Side-chain swaps in a nanobody against a cyanobacterial TPR protein

The target is a TPR repeat-containing protein from Cyanophyceae.

Target sequence: MKYQTISEMENLIAAFNNCTLPRCKWHHVAHLTVALWYLSQYKEQEAISRLRQGIQQYNAAMGIKTTKDGGYHETMTLFWIQIVHHYLLAAVARNSLLEFANGLIQTYGDKNLPLKYYSRDLLMSWEARSNWIEPDLKPLDI

Starting nanobody, numbered sequentially along the chain: QVQLVESGGGLVQAEGSLRLSCLVSGDSFDYNSMGWYRQAPGKQREFVARILLFDLTDYADSVRGRFTISKDNSKKTLYLQMGSLQPEDTAVYYCRLGANGDYWGQGTQVTVSS

The predicted pose of the binder on its target:
């Protein structure tokens, strides 16, 4: 998937922020896009706080309940925030936001990346869903 | 308390160049995204260019390749280098600061004659 215009990105971000983005469009690429936007707007700790709140607010508005199999996931949320933040820190030249977003999607479009670092049993645990838990298979070396 | 003061506007012939400046007072310069917007008579204000954290930049399609946004942290100044100007670029240009608060300058007039 690839954004053709900055307006496509801005529309998705606005729909997420006002909780009107349909659930079927709240997919992995959308998560990366929203994370990138917040991390480009705010310093890391403020971006994390806003993303955590925003995802929980969006889930509440869409009736998405947190269960063992779905809903808000703290470890996964912070994992992907770290990936996107590391990707931003690796920027060595001025890039357009659009090109940078498309590069992020191309590089990290596989939503299964966390399974290189976490066993499925750990990711499915309430501990990982409720809190940040360190990877059990491979250290996150970013 | 944040104040934004634009300067550098004026009258220029088509294909000419101008450099706009936006001096930012206060302590907010280092924290935020910054950008330029413009408003032609009878039209809505439109996005022109912005510079975000990590020096990410973005431009409206109508100015891409002709305009360059930059900043100088030591002078707390945002710049817009405008080249290959056309009459359609005639507008009041506004500097904008921040995602948390919407701070705007008073604007500077750019007029491009044919």
């Amino acid at each position: 998937m690839k954004y053709q215009t900055i307006s496509e990105m801005e529309n998705l971000i606005a729909a997420f922020n006002n909780c009107t983005l349909p659930r079927c469009k709240w997919h992995h690429v959308a998560h990366l896009t929203v994370a990138l936007w917040y991390l480009s707007q705010y310093k890391e700790q403020e971006a994390i706080s806003r993303l955590r709140q925003g995802i929980q607010q969006y889930n509440a508005a869409m009736g998405i309940k947190t269960t063992k199999d779905g809903g808000y996931h703290e470890t996964m949320t912070l994992f992907w925030i770290q990936i996107v933040h590391h990707y931003l820190l690796a920027a060595v030249a001025r890039n357009s936001l659009l090109e940078f977003a498309n590069g992020l999607i191309q590089t990290y479009g596989d939503k299964n990346l966390p399974l290189k670092y976490y066993s499925r049993d750990l990711l499915m645990s309430w501990e990982a869903r409720s809190n940040w838990i360190e990877p059990d298979l491979k250290p996150l070396d970013i | 308390q944040v104040q934004l003061v634009e300067s550098g506007g004026g009258l220029v012939q088509a294909e000419g160049s101008l450099r706009l400046s936006c001096l930012v007072s206060g302590d907010s310069f280092d924290y935020n995204s910054m950008g330029w917007y413009r408003q032609a008579p009878g039209k809505q204000r439109e996005f022109v260019a912005r510079i975000l954290l990590f020096d990410l930049t973005d431009y409206a399609d109508s100015v891409r390749g002709r305009f360059t946004i930059s900043k100088d942290n030591s002078k707390k100044t945002l710049y817009l280098q405008m080249g290959s100007l056309q009459p359609e670029d005639t507008a009041v240009y506004y500097c904008r600061l921040g995602a948390n608060g919407d701070y705007w300058g008073q604007g500077t007039q750019v007029t491009v004659s044919s």

All structures and outcomes here are computed, with each design scored at its predicted interface, and none is measured.

The first variant carries G101R in CDR3, where the glycine has no stable contact with the target. The swap is predicted to strengthen binding, and this variant becomes the template, the best design so far and the basis for further swaps. R101 has no stable partner either. Target K43 now lies against binder L53 instead of Y31, while binder S33 and L52 lose contacts, so the gain has no evident explanation.

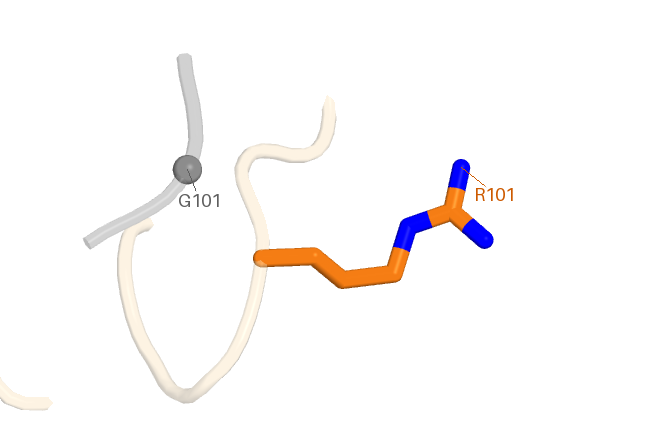
G101R, with no target residue near enough to draw; close-ups show old side chains in gray, new ones in orange and target residues in blue. In every panel, a dashed line is a polar contact in that particular model; the text counts only contacts that most of the models share.

D30S/R50Y replaces a CDR1 aspartate that forms a salt bridge with target K43 and a CDR2 arginine that grazes target E10, W37 and Q41. The variant is far inferior by the score. The nanobody docks differently, with S30 making a backbone hydrogen bond to target K43 and resting on E46, and Y50 just reaching target L97. Either lost charge could contribute.

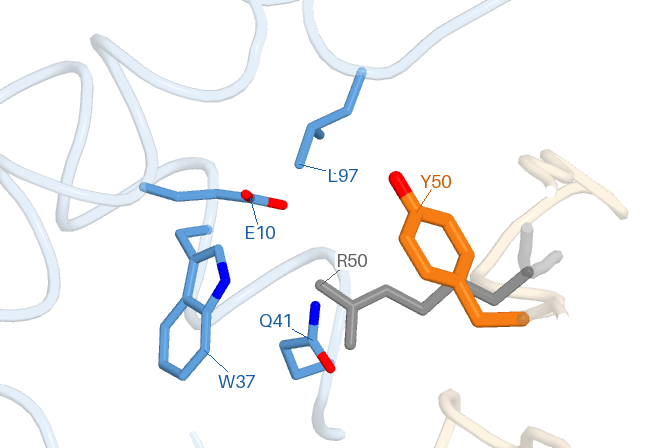
R50Y with target E10, W37, Q41 and L97.

D30E/L56Y lengthens the acid paired with target K43 and puts a ring in place of a CDR2 leucine lying against target N95 and F100. Predicted binding is greatly impaired, and no reliable pose emerges. Since glutamate keeps the charge, crowding by tyrosine is plausible, but the swaps are not tested separately.

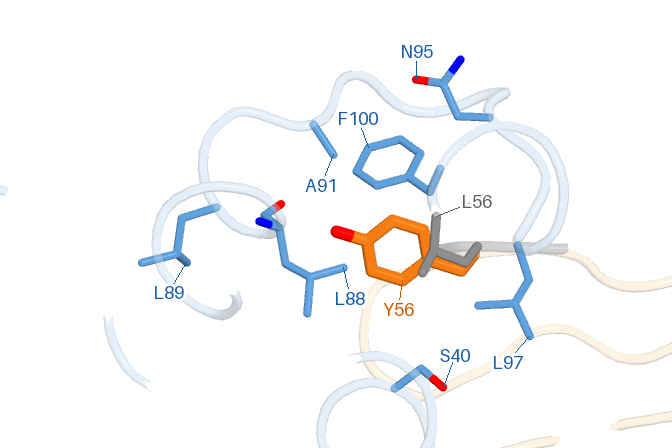
L56Y overlaid on the template's pose, near target L88, N95, L97 and F100.

L53I alters a CDR2 leucine that contacts target S40, Y42 and K43 and shares a backbone hydrogen bond with S40. This swap is predicted to weaken binding sharply. The pose shifts: I53 moves onto target L88, binder N32 engages target Y42 and K43, and binder T57 loses its backbone bonds to target N95 and L97. Isoleucine matches leucine in size but branches nearer the backbone, which suggests that shape matters here.

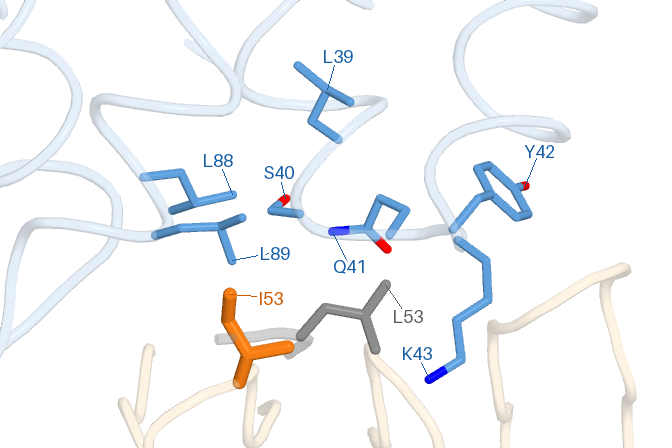
L53I with target S40, Y42, K43 and L88.

In D58Y, the residue replaced is a CDR2 aspartate that rests on target I6, close to the like charge of target E10. The variant scores far below the template and cannot be placed with confidence. Any relief of repulsion appears to be outweighed, perhaps because the site suits aspartate's compact, polar side chain.

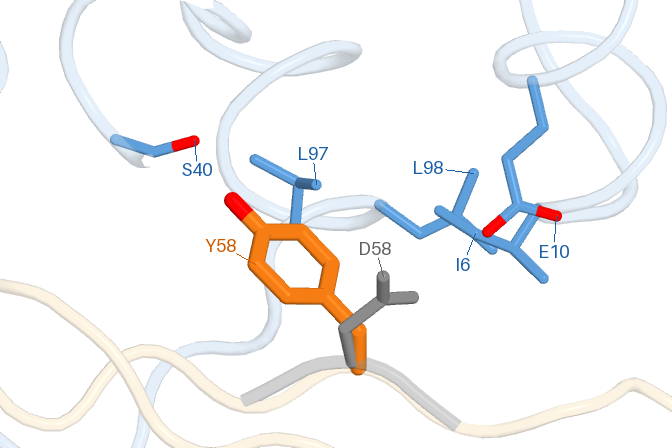
D58Y overlaid on the template's pose, near target I6, E10 and L97.

L53S/F54Y changes the leucine lying on target S40, Y42 and K43 together with the phenylalanine lying on target L88 and L89. Binding is predicted to be much weaker, and the docking is uncertain. Both swaps put hydroxyl groups on nonpolar side chains' sites, where burying a polar group may be costly.

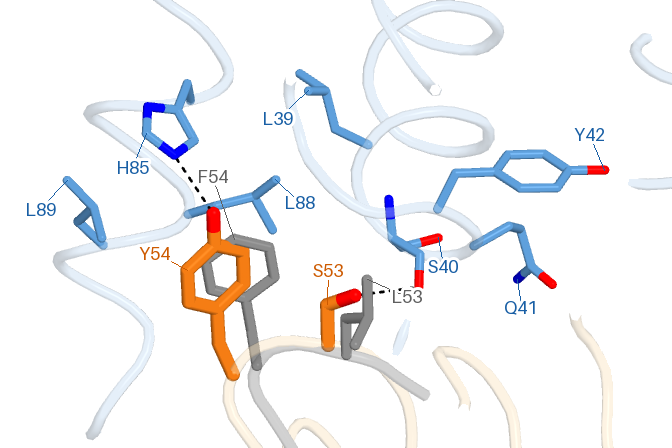
L53S/F54Y with target S40, Y42, H85, L88 and L89.

D30G/F54W removes the side chain that pairs with target K43 and enlarges the ring against target L88 and L89. By the score, the result is far inferior. No dependable pose is available to show whether the missing salt bridge, a looser CDR1 or the bulk of tryptophan is responsible.

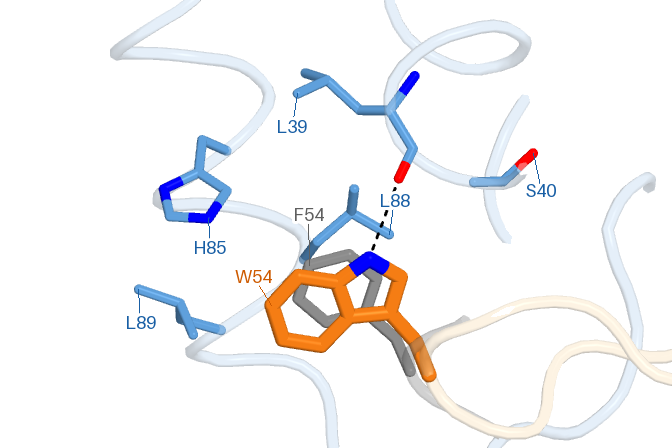
F54W with target H85, L88 and L89.

L53S on its own puts a small polar residue where leucine meets target S40, Y42 and K43. It is predicted to impair binding severely, leaving no well-defined pose. Serine probably cannot replace the leucine's nonpolar packing. This swap could account for the L53S/F54Y result, so the effect of F54Y remains unknown.

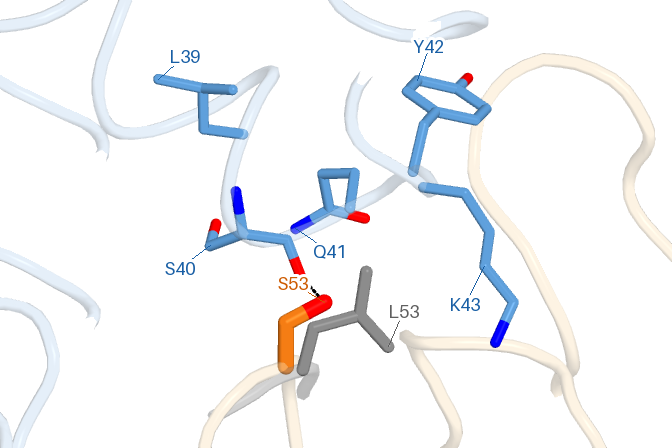
L53S with target L39, S40, Q41, Y42 and K43.

N32E/R50Y/L53V changes the same leucine and two lightly engaged residues: N32 skims target S40 through K43, and binder R50 skims target E10, W37 and Q41. Predicted binding falls steeply, and the nanobody's placement is unresolved. The combination makes the binding face more negative and shortens a packing side chain, either of which might matter.

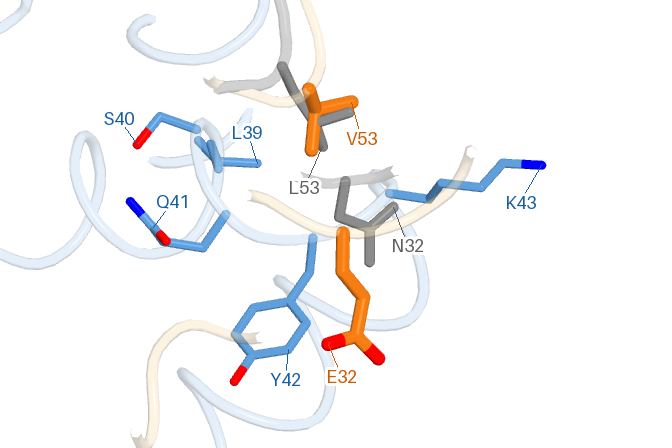
L53V and N32E with target S40, Q41, Y42 and K43.

G98V adds a side chain at a CDR3 glycine with no lasting target contact. The variant is superior by the score and becomes the template, retaining G101R. V98 settles against target Q41 and Y42, probably covering surface that glycine leaves bare. Binder S33 gains a hydrogen bond to the target Q41 backbone, and binder R50 and L52 meet target W37 and L97, respectively, although L53 leaves target K43.

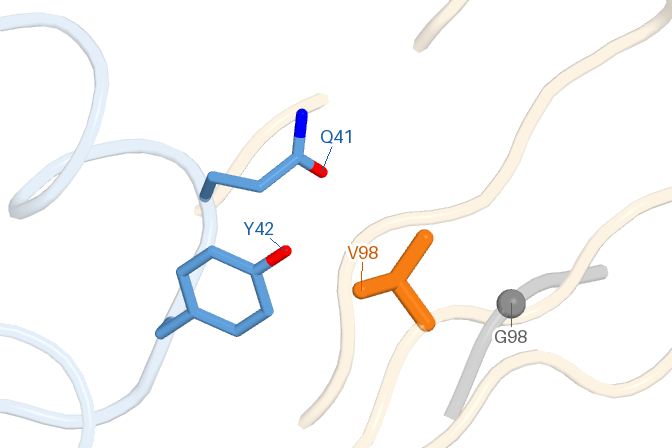
G98V with target Q41 and Y42.

S33A/T57I/N100P spans all three CDRs. In the template, S33 hydrogen-bonds to target Q41, T57 makes backbone bonds with target N95 and L97, and the N100 backbone bonds to the target's own R50. Together the swaps are predicted to improve binding, and all are carried forward. A33 only brushes target S40 and Q41, I57 keeps the N95 bond but not the L97 bond, and P100 keeps the bond to target R50. Binder D58 also moves clear of target E10. Reduced repulsion or a stiffer CDR3 could help, but no single swap can be credited.

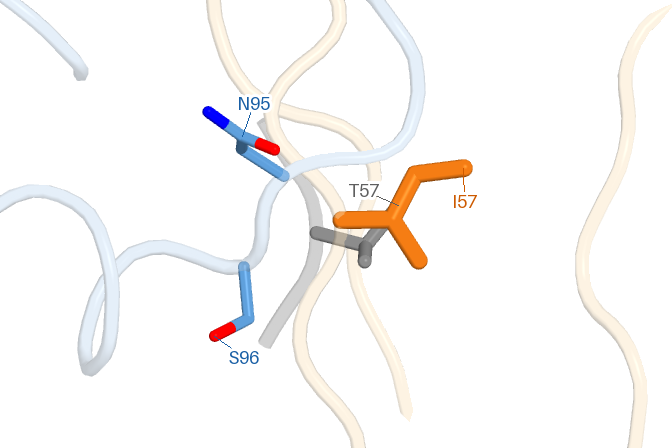
T57I with target N95 and S96.

D58G removes an aspartate side chain that now lies against target I6 and L97 and hydrogen-bonds to the L97 backbone. Modelled binding is much weaker, with no trustworthy pose. Taken with D58Y, this suggests that aspartate supplies a fit and polarity that neither glycine nor a large ring reproduces.

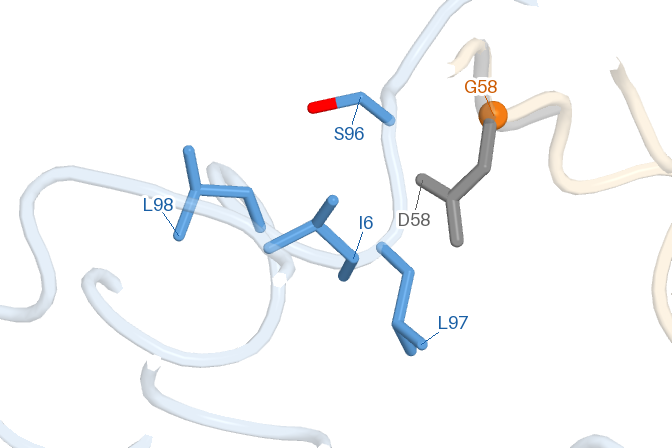
D58G overlaid on the template's pose, near target I6, S96, L97 and L98.

S28A/Y31Q changes two CDR1 residues, a serine with no consistent target contact and a tyrosine that leans on target K43. The pair is predicted to strengthen binding and enters the template. A28 stays out of contact, and Q31 scarcely reaches K43. Binder I57 regains the backbone bond to target L97, P100 trades its bond to target R50 for packing against target E46, and D58 again approaches target E10. The benefit may be indirect, as these mixed changes do not clearly explain it.

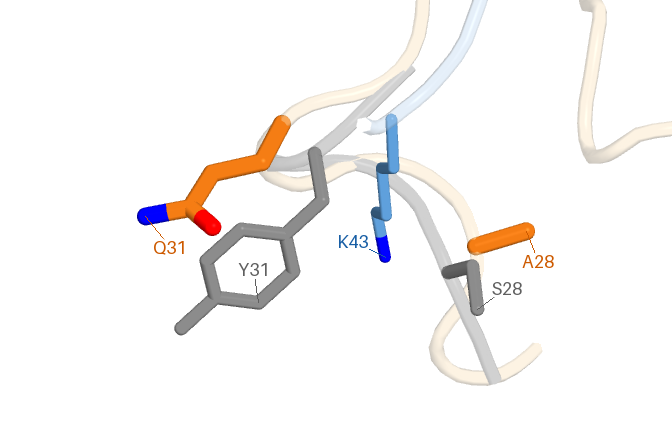
S28A/Y31Q with target K43.

R50T/L52P/P100F replaces three contact residues. Binder R50 now forms a salt bridge with target E10 and lies on W37, L52 touches target S40 and L97, and P100 touches target E46. The variant is far inferior to the template by the score and has no reliable pose. Loss of the salt bridge, distortion of CDR2 by proline and added bulk in CDR3 are all possible causes.

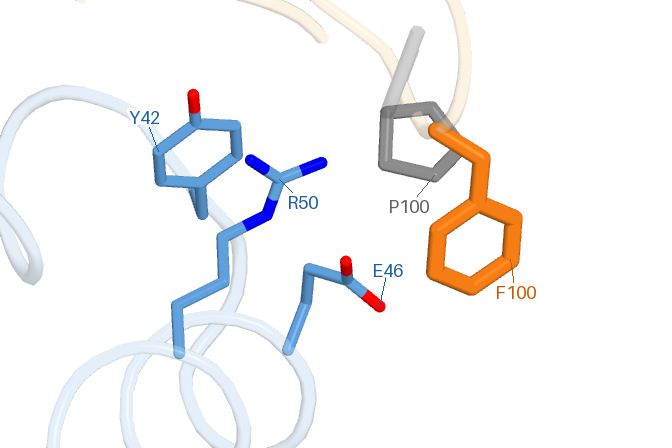
P100F overlaid on the template's pose, near target Y42, E46 and R50.

L53V alone shortens the leucine that currently contacts target S40, Q41 and Y42. A large weakening of binding is predicted. V53 keeps the backbone bond to S40 and the packing against S40 and Y42, but loses Q41. The hydrogen bond to the target L97 backbone passes from binder I57 to D58. As with isoleucine, branching near the backbone seems a poor substitute for leucine's shape.

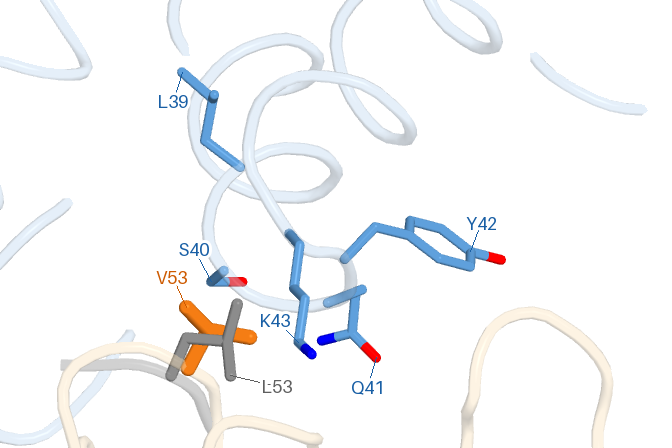
L53V with target S40, Q41 and Y42.

A33G/D55Y deletes a methyl group resting on target Q41 and replaces a CDR2 aspartate that grazes target R94. The combination greatly impairs predicted binding. G33 retains only slight contact with Q41, and Y55 merely brushes target A93, R94 and N95. Binder I57 loses its bond to target L97, and P100 switches from target E46 back to target R50. Lost packing or unhelpful bulk could each contribute.

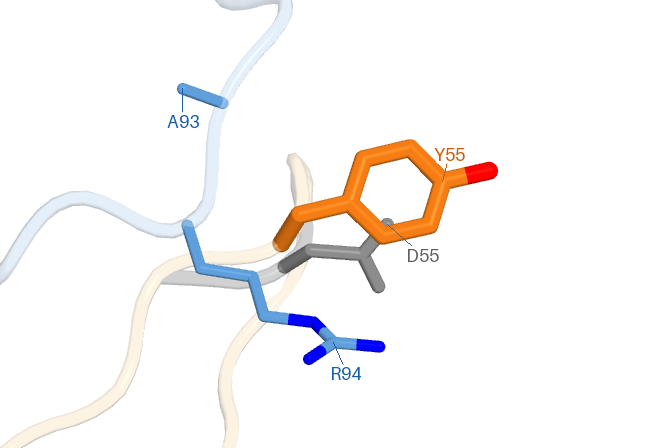
D55Y with target A93 and R94.

L53N/F54G/D55G rewrites the tip of CDR2, where L53 covers target S40 through Y42, F54 covers target L88 and L89, and D55 borders target R94. It scores far below the template. N53 hydrogen-bonds to the backbone of target L39, S40 and Y42, but G54 hardly meets target L88 and A93, and G55 remains peripheral. Binder L56 gains contact with target L88 and L97, while D58 leaves target I6. The new contacts apparently do not repay the lost nonpolar packing and added flexibility.

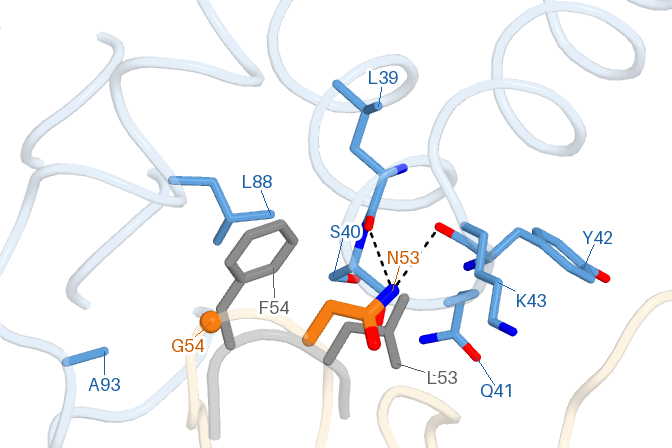
L53N and F54G with target L39, S40, Y42, L88 and A93.

D55R reverses the charge of the aspartate at the edge of target R94. Predicted binding is essentially unchanged, and the template is kept. R55 hydrogen-bonds to the backbone of target A91, a contact that may be too exposed to solvent to add much.

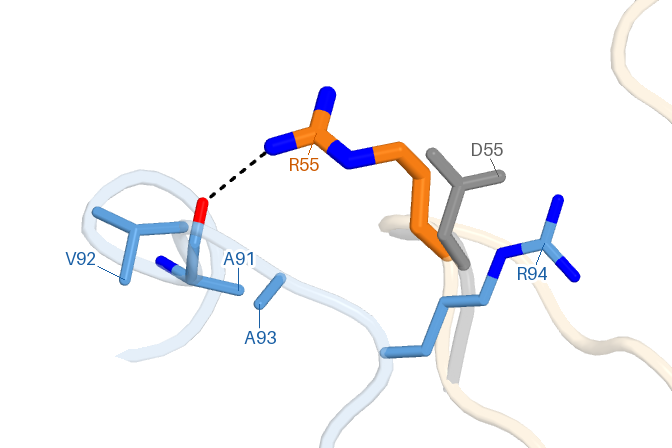
D55R with target A91, V92, A93 and R94.

The best design overall carries S28A/Y31Q/S33A/T57I/G98V/N100P/G101R. It is far superior to the starting nanobody by the score, and its interface is predicted with confidence.

Final sequence: QVQLVESGGGLVQAEGSLRLSCLVSGDAFDQNAMGWYRQAPGKQREFVARILLFDLIDYADSVRGRFTISKDNSKKTLYLQMGSLQPEDTAVYYCRLVAPRDYWGQGTQVTVSS

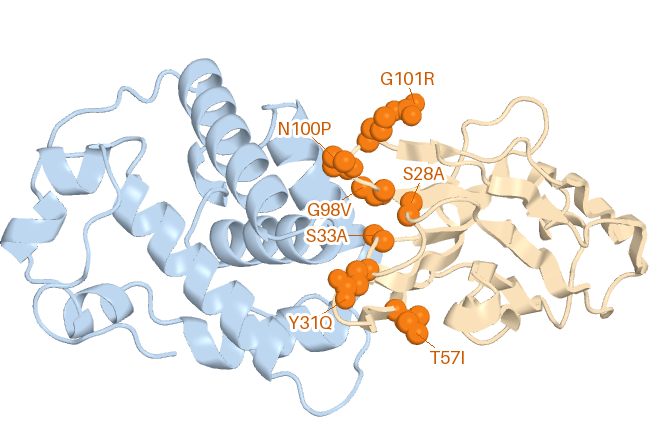
The final complex, with the target in pale blue, the binder in pale orange and side chains that differ from the start as orange spheres.

The predictions favor a binder whose CDR2 carries the interface. Position 53 calls for leucine against target S40, Q41 and Y42, since isoleucine, valine and serine each score far lower on their own. Position 58 favors aspartate against target I6 and L97 over glycine or tyrosine, despite the nearby target E10. The best design also keeps binder R50 against target E10 and W37, and nonpolar side chains at 52, 54 and 56 against a surface that includes target L88, L89, L97 and F100. Support for those four positions is less direct, because they are changed only in combinations. The backbones of binder 53 and 57 add hydrogen bonds to target S40 and L97.

Around this core, the predictions favor valine at binder 98 against target Y42 and, for unclear reasons, arginine at 101. A33, I57 and P100 are favored as a group, as are A28 and Q31, while position 55 accepts either aspartate or arginine. The changes to avoid are reshaping L53, replacing D58 with glycine or a large ring, and trading the nonpolar tip of CDR2 for polar or flexible residues, even when they bring new hydrogen bonds.